# Designing a nanobody against ribosome silencing factor

The target is ribosome silencing factor from an Acholeplasmataceae bacterium. Its binding site combines strands bearing acidic and hydrophobic side chains, an exposed loop, and a helical patch rich in aromatics.

Target sequence: MELVKKIYQSIEKVNLKAVKGYDLENQSPFYRYVIFGTGQKRQSDALIGYLKEELKGAYQIRGIEGKSSNWLLIDCGDVIVHVFNSEEREFYQFDERFLGVKEIKL

Starting nanobody (VHH): QVQLQESGGGLVQAGGSLRLSCAASGRSFSSYSMGWFRQAPGKEREFVAAISGSGRLRYDADSVKGRFAISRDNAKNTVYLQMNSLKPEDTAVYYCAASVLRVFWDDEETYHYWGQGTQVTVSS

Computed backbone of the complex, before any changes:
Amino acid sequence: MELVKKIYQSIEKVNLKAVKGYDLENQSPFYRYVIFGTGQKRQSDALIGYLKEELKGAYQIRGIEGKSSNWLLIDCGDVIVHVFNSEEREFYQFDERFLGVKEIKL
Amino acid sequence: QVQLQESGGGLVQAGGSLRLSCAASGRSFSSYSMGWFRQAPGKEREFVAAISGSGRLRYDADSVKGRFAISRDNAKNTVYLQMNSLKPEDTAVYYCAASVLRVFWDDEETYHYWGQGTQVTVSS
């Protein structure tokens, strides 16, 4: 919960659109929460910097996939963060993959 | 589109090691997340391990954690599964799978492309 709050604070700083968060509960053994939003490459790259600073000393970023691309994934341990443009989000039907999953109040 | 072919299966004694390979053909191998699944006779196919396109993110099923290691060589369009400390319960057909998705990597429905499988038999 504290990790989710810190990540959302960084997301607000880069002004992503249509931000959604989901609690996977026991649907994944590897992480519990997924947070994603729509943004451009510049916003995605900036988010990496804000997360590194916000999580410094308290949490570890385990890895980053798709840096400087149209679909960024940041593994923050218990929370996975995705940022993509609207075209990629729609093309891969990302929102639809969370039908029936508990949405987090952000 | 990607085509996948597993190799490296065989018969091994308990406590032994094997390394499975999965050769991929087609464009943009580094864009694909890759997974290994296995199916023992009479059982449903189960997740073993997954690796992101860059190779920086890796996830393992609890049943193989500490014993199996997934890796990839994007220059060779190949993903590997190093299997150590093998047990009779690891006996199964092992499948390589690929997806463009970066979520739900332990769910077989995430994966769009599948190899034909390679048999691993672990004797006691």

All structures and binding effects here are computed, not measured. Each round mutates the template, the best binder so far. Numbering is sequential along each chain and follows no antibody scheme.

## Round 1

Problem: Is the G53Y, W105Y variant worse at binding than the template?

Solution: Yes, it is predicted to be far worse. In the template, Gly53 of CDR2 makes a backbone hydrogen bond to target Glu65, and Trp105 of CDR3 rests against target Leu73. The variant has no reliable pose, so the cause is unclear. The template stays.

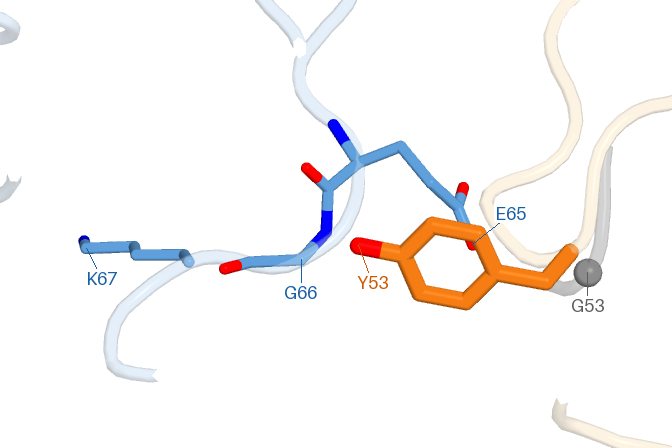
G53Y laid onto the earlier pose, with the old side chain gray, the new one orange, and target Glu65, Gly66 and Lys67 blue. In every panel, a dashed line is a polar contact in that particular model; the text follows the consensus of the predictions, so the two can differ.

## Round 2

Problem: Are R56Y and Y59H, both in CDR2, bad news for binding?

Solution: Yes, predicted binding suffers greatly, and both are dropped. Binder Arg56 only grazes target Ile64, whereas Tyr59 meets target Phe30 and hydrogen-bonds to Asp75. Histidine may be too short to do both, but the variant cannot be placed with confidence.

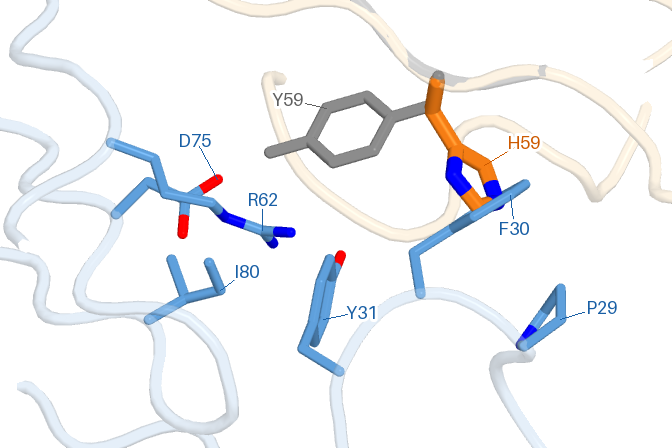
Y59H laid onto the earlier pose, near target Phe30 and Asp75.

## Round 3

Problem: Do Y59F and F104M reduce the binder's affinity?

Solution: Yes, modelled affinity decreases, and neither is kept. Y59F removes the hydroxyl that bonds to target Asp75. F104M removes a CDR3 ring lying against target Leu24, Arg97 and Phe98. Either loss could matter, and the new pose is uncertain.

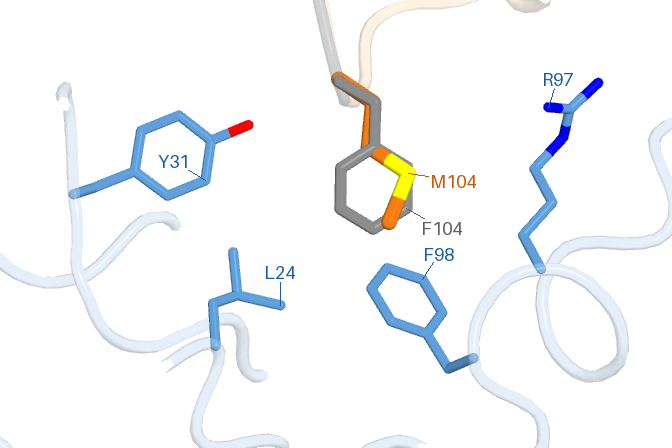
F104M near target Leu24, Arg97 and Phe98.

## Round 4

Problem: What happens to affinity when Y59W and F104D are introduced?

Solution: Predicted affinity falls sharply, so the template stands. No dependable pose emerges. Tryptophan may fit poorly beside target Asp75, and aspartate brings charge to a largely hydrophobic patch.

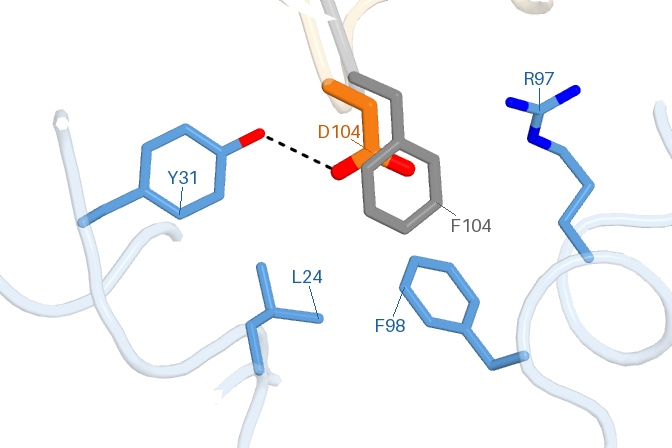
F104D near target Leu24, Arg97 and Phe98.

## Round 5

Problem: Are S52T and R102K expected to increase affinity?

Solution: Yes, an increase is expected, and both enter the template. Like serine, binder Thr52 touches and hydrogen-bonds to target Glu65. Binder Lys102 keeps arginine's contacts with target Glu65 and Trp71, including the bond to Trp71's backbone. Target Arg62 gains packing from binder Leu57 and a backbone hydrogen bond from binder Arg58. CDR2 may sit more snugly, though neither mutation can be credited alone.

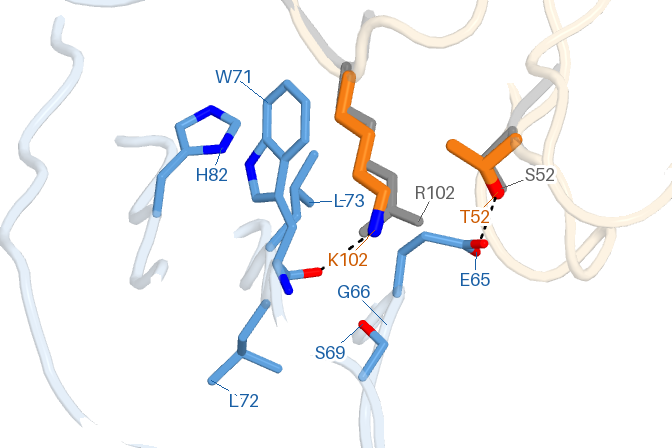
R102K and S52T near target Glu65, Trp71 and Leu73.

## Round 6

Problem: Is the T52R, S54G variant worse at binding than the template?

Solution: Yes, it is computed to be much worse and is discarded. Binder Thr52 and Ser54 both hydrogen-bond to target Glu65, and both hydroxyls disappear. Arginine offers a complementary charge but may be too long; without a trustworthy pose, that remains conjecture.

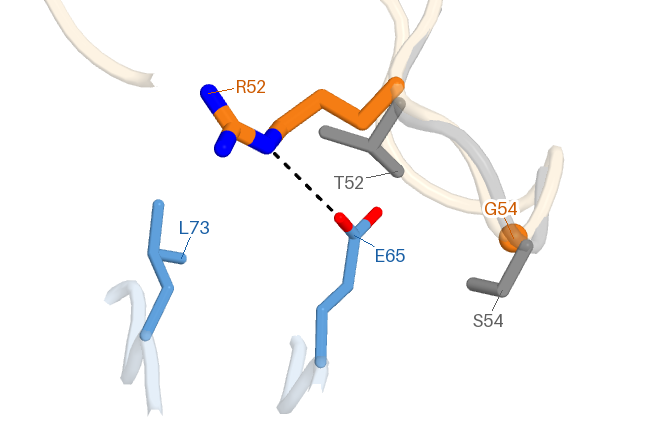
T52R and S54G near target Glu65 and Leu73.

## Round 7

Problem: Is D106W, in CDR3, bad news for binding?

Solution: No, predicted binding rises greatly, and the template takes D106W. Aspartate touches only target Pro29 and Phe30. Tryptophan spreads along the target loop from Gln27 through Tyr31 and hydrogen-bonds to Gln27's backbone. Its broad ring probably covers surface that aspartate cannot reach.

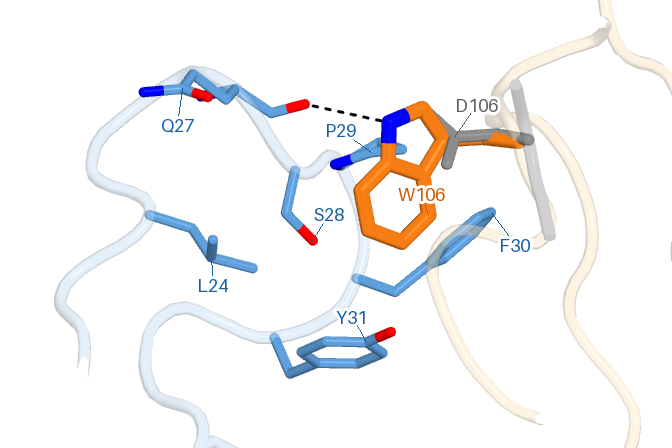
D106W beside the target loop from Gln27 to Tyr31.

## Round 8

Problem: Do G53L and L101D reduce affinity?

Solution: Yes, modelled affinity drops steeply, and both are rejected. Binder Leu53 loses glycine's backbone bond to target Glu65. In CDR3, Asp101 trades leucine's packing against target Trp71, Tyr92 and Arg97 for a salt bridge to Arg97. That bridge and new contacts with target Tyr31 apparently cannot repay the losses.

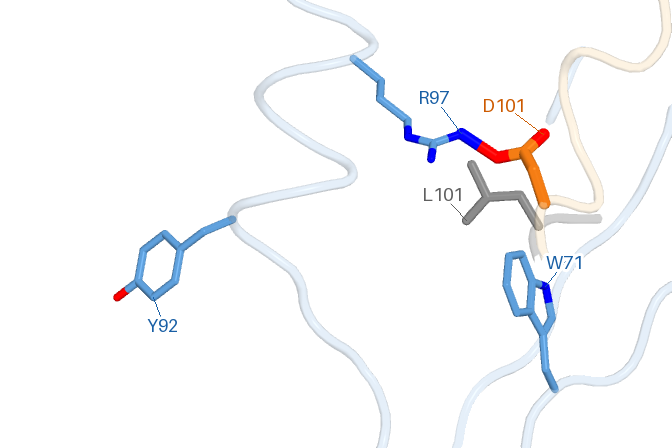
L101D near target Trp71, Tyr92 and Arg97.

## Round 9

Problem: What happens to affinity with T52I and F104I?

Solution: Computed affinity falls a long way, leaving the template unchanged. Binder Ile52 still touches target Glu65 but has no hydroxyl to bond with it, and binder Gly53 also loses its bond there. Binder Ile104 keeps target Arg97 and Phe98 but misses Leu24. Both mutations may contribute.

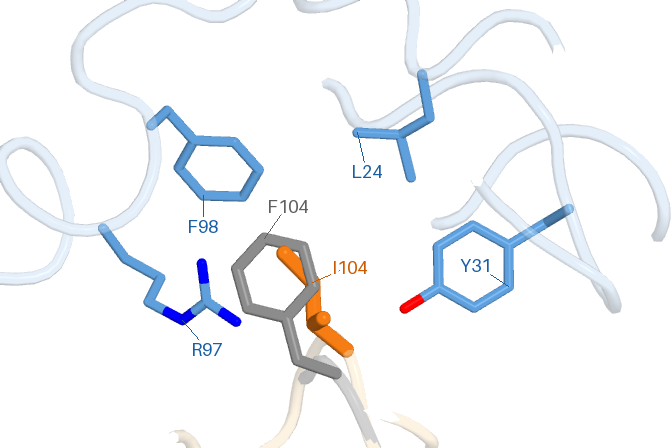
F104I near target Leu24, Arg97 and Phe98.

## Round 10

Problem: Is S54D expected to increase affinity?

Solution: No, a decrease is expected, so serine stays. The backbone bond to target Glu65 survives, but a hydrogen-bonding hydroxyl gives way to a negative charge beside that glutamate. Repulsion is a likely cost.

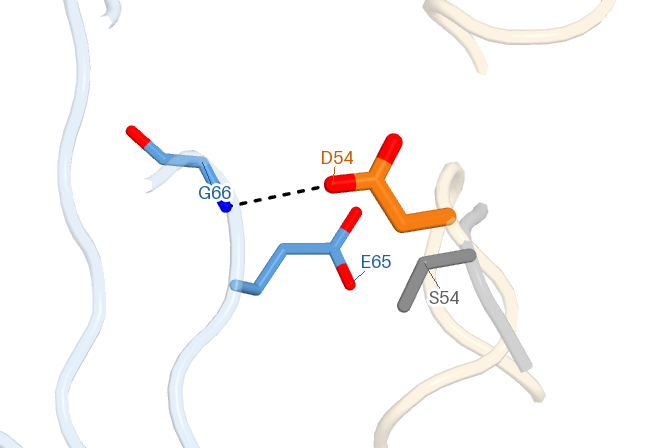
S54D near target Glu65 and Gly66.

## Round 11

Problem: Is the Y59E variant worse at binding than the template?

Solution: Yes, it is predicted to be far worse, and tyrosine remains. Glutamate still touches target Phe30, but replaces the hydrogen bond to Asp75 with a probably repulsive pairing of like charges. Binder Gly53 and Leu57 lose contacts with target Glu65 and Arg62 respectively, suggesting a wider disturbance of CDR2.

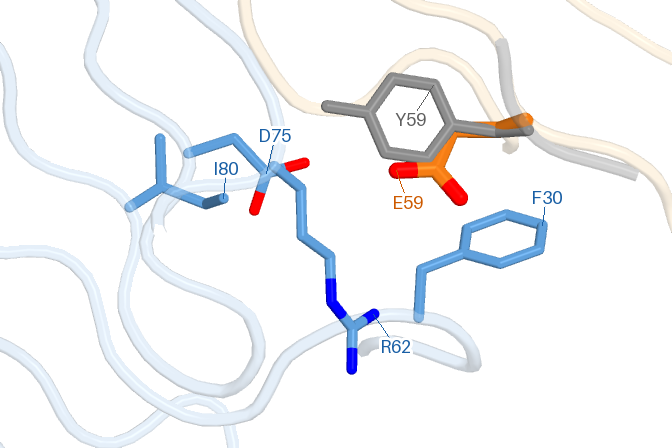
Y59E near target Phe30, Arg62 and Asp75.

## Round 12

Problem: Are G53S and F104V bad news for binding?

Solution: Yes, modelled binding suffers badly, and neither is kept. Binder positions 53 and 54 lose their backbone bonds to target Glu65. Binder Val104 retains a backbone bond to target Tyr31 but none of phenylalanine's packing. This round cannot separate the two effects.

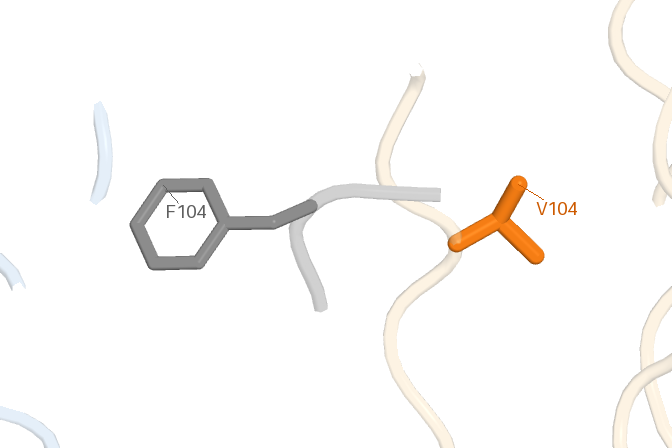
F104V, with the old binder laid onto the new pose.

## Round 13

Problem: Does F104V alone reduce affinity?

Solution: Yes, predicted affinity decreases sharply, and the template holds. The backbone bond to target Tyr31 persists, but valine seems too small to reach Leu24, Arg97 and Phe98. Since F104V suffices for a large loss, the effect of G53S remains unknown.

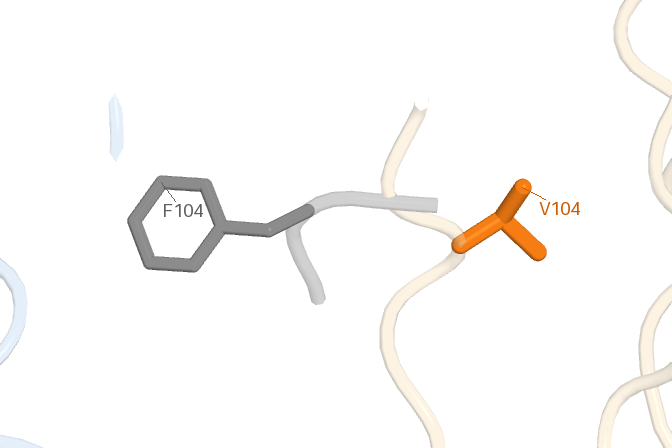
F104V alone, with the old binder laid onto the new pose.

## Round 14

Problem: What happens to affinity when S99T and V103D are introduced into CDR3?

Solution: Computed affinity rises, and both join the template. Binder position 99 makes no lasting target contact before or after. Binder Asp103 exchanges valine's contact with target Phe94 for hydrogen bonds to Tyr31 and His82, while binder Phe104 picks up target Phe94 and leaves Leu24. The new bonds plausibly explain the gain, although V103D is not tested alone.

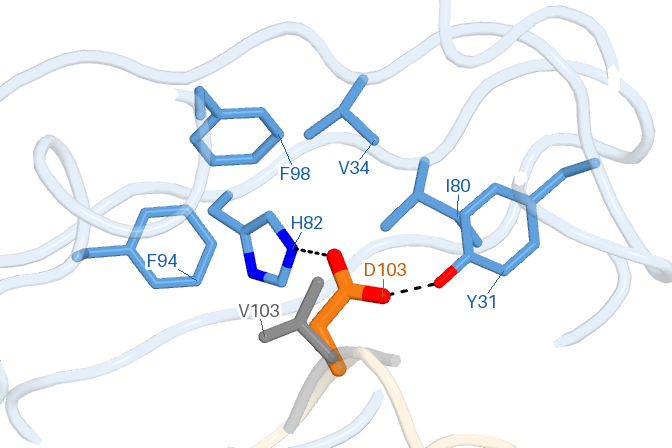
V103D near target Tyr31, His82 and Phe94.

## Round 15

Problem: Is L57G expected to increase affinity?

Solution: No, a large decrease is expected, so leucine stays. Binder Leu57 lies across target Arg62, Gly63, Leu73 and Asp75, whereas glycine merely brushes Glu65. Binder Arg58 also loses its backbone bond to target Arg62. Removing the side chain probably leaves a gap and loosens CDR2.

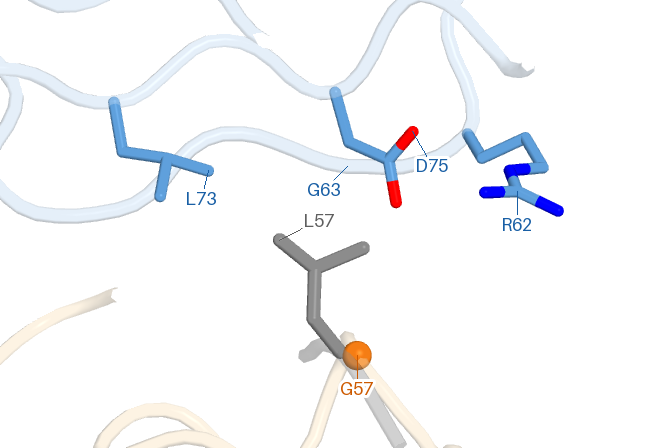
L57G near target Arg62, Gly63, Leu73 and Asp75.

## Round 16

Problem: Is the F104W, D107S variant worse at binding than the template?

Solution: No, their predicted binding is comparable, and the template is retained. Binder Trp104 keeps target Arg97 and Phe98, exchanging Phe94 for target Leu24 and Val101. D107S removes only a glancing contact with target Arg97. Another large aromatic thus appears tolerable at 104.

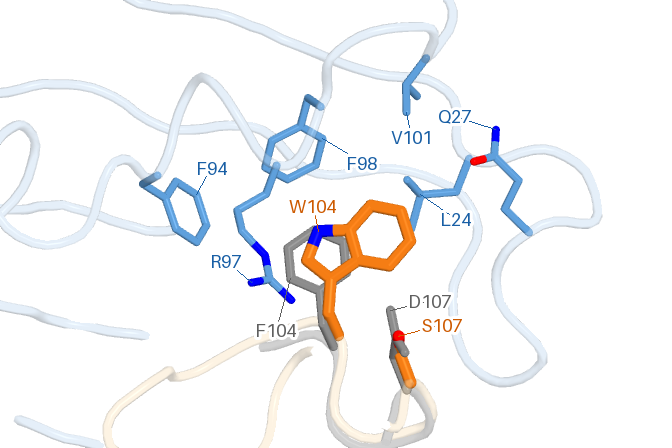
F104W and D107S near target Leu24, Phe94, Arg97 and Phe98.

## Round 17

Problem: Are F104M and T110V bad news for binding?

Solution: Yes, modelled binding suffers, and both are dropped. Binder Met104 reaches target Arg97 and Phe98 but not Phe94. In CDR3, Val110 lacks threonine's hydroxyl and loses the hydrogen bond to target Arg97. Either could be responsible.

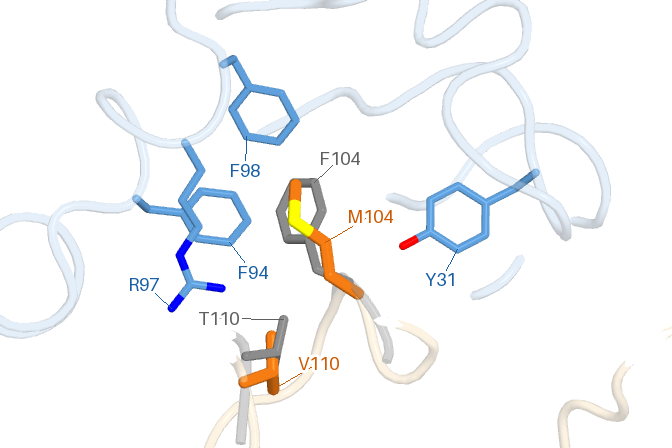
F104M and T110V near target Phe94, Arg97 and Phe98.

## What the target wants

The best design carries S52T, S99T, R102K, V103D and D106W. Its interface is confidently modelled, and it is predicted to bind far better than the start.

Final sequence: QVQLQESGGGLVQAGGSLRLSCAASGRSFSSYSMGWFRQAPGKEREFVAAITGSGRLRYDADSVKGRFAISRDNAKNTVYLQMNSLKPEDTAVYYCAATVLKDFWWDEETYHYWGQGTQVTVSS

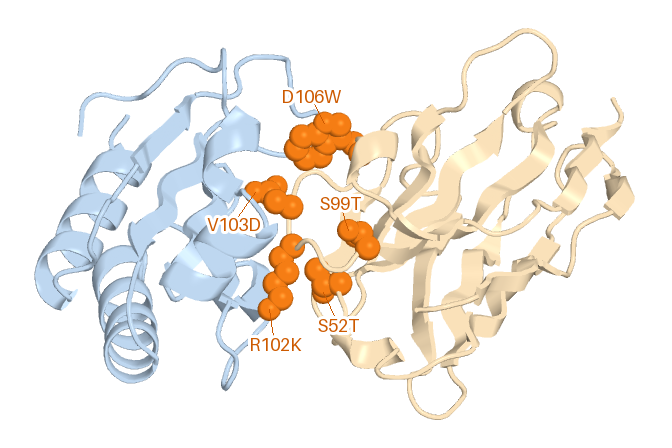
The final complex, with the target pale blue, the binder pale orange, and side chains that differ from the start as orange spheres.

In CDR2, the predictions favor small hydroxyl side chains at 52 and 54 around target Glu65, with Gly53 retained between them. Binder Leu57 covers the strands, and Tyr59 links target Phe30 and Asp75.

In CDR3, they favor tryptophan at 106 against the target loop and a large aromatic at 104 against the helical patch. Paired mutations give more tentative support to hydrophobic Leu101, basic Lys102, hydrogen-bond-accepting Asp103 and hydroxyl-bearing Thr110.

They disfavor acidic side chains at 54 and 59, which face target carboxylates, and small replacements that strip away packing at 57 or 104.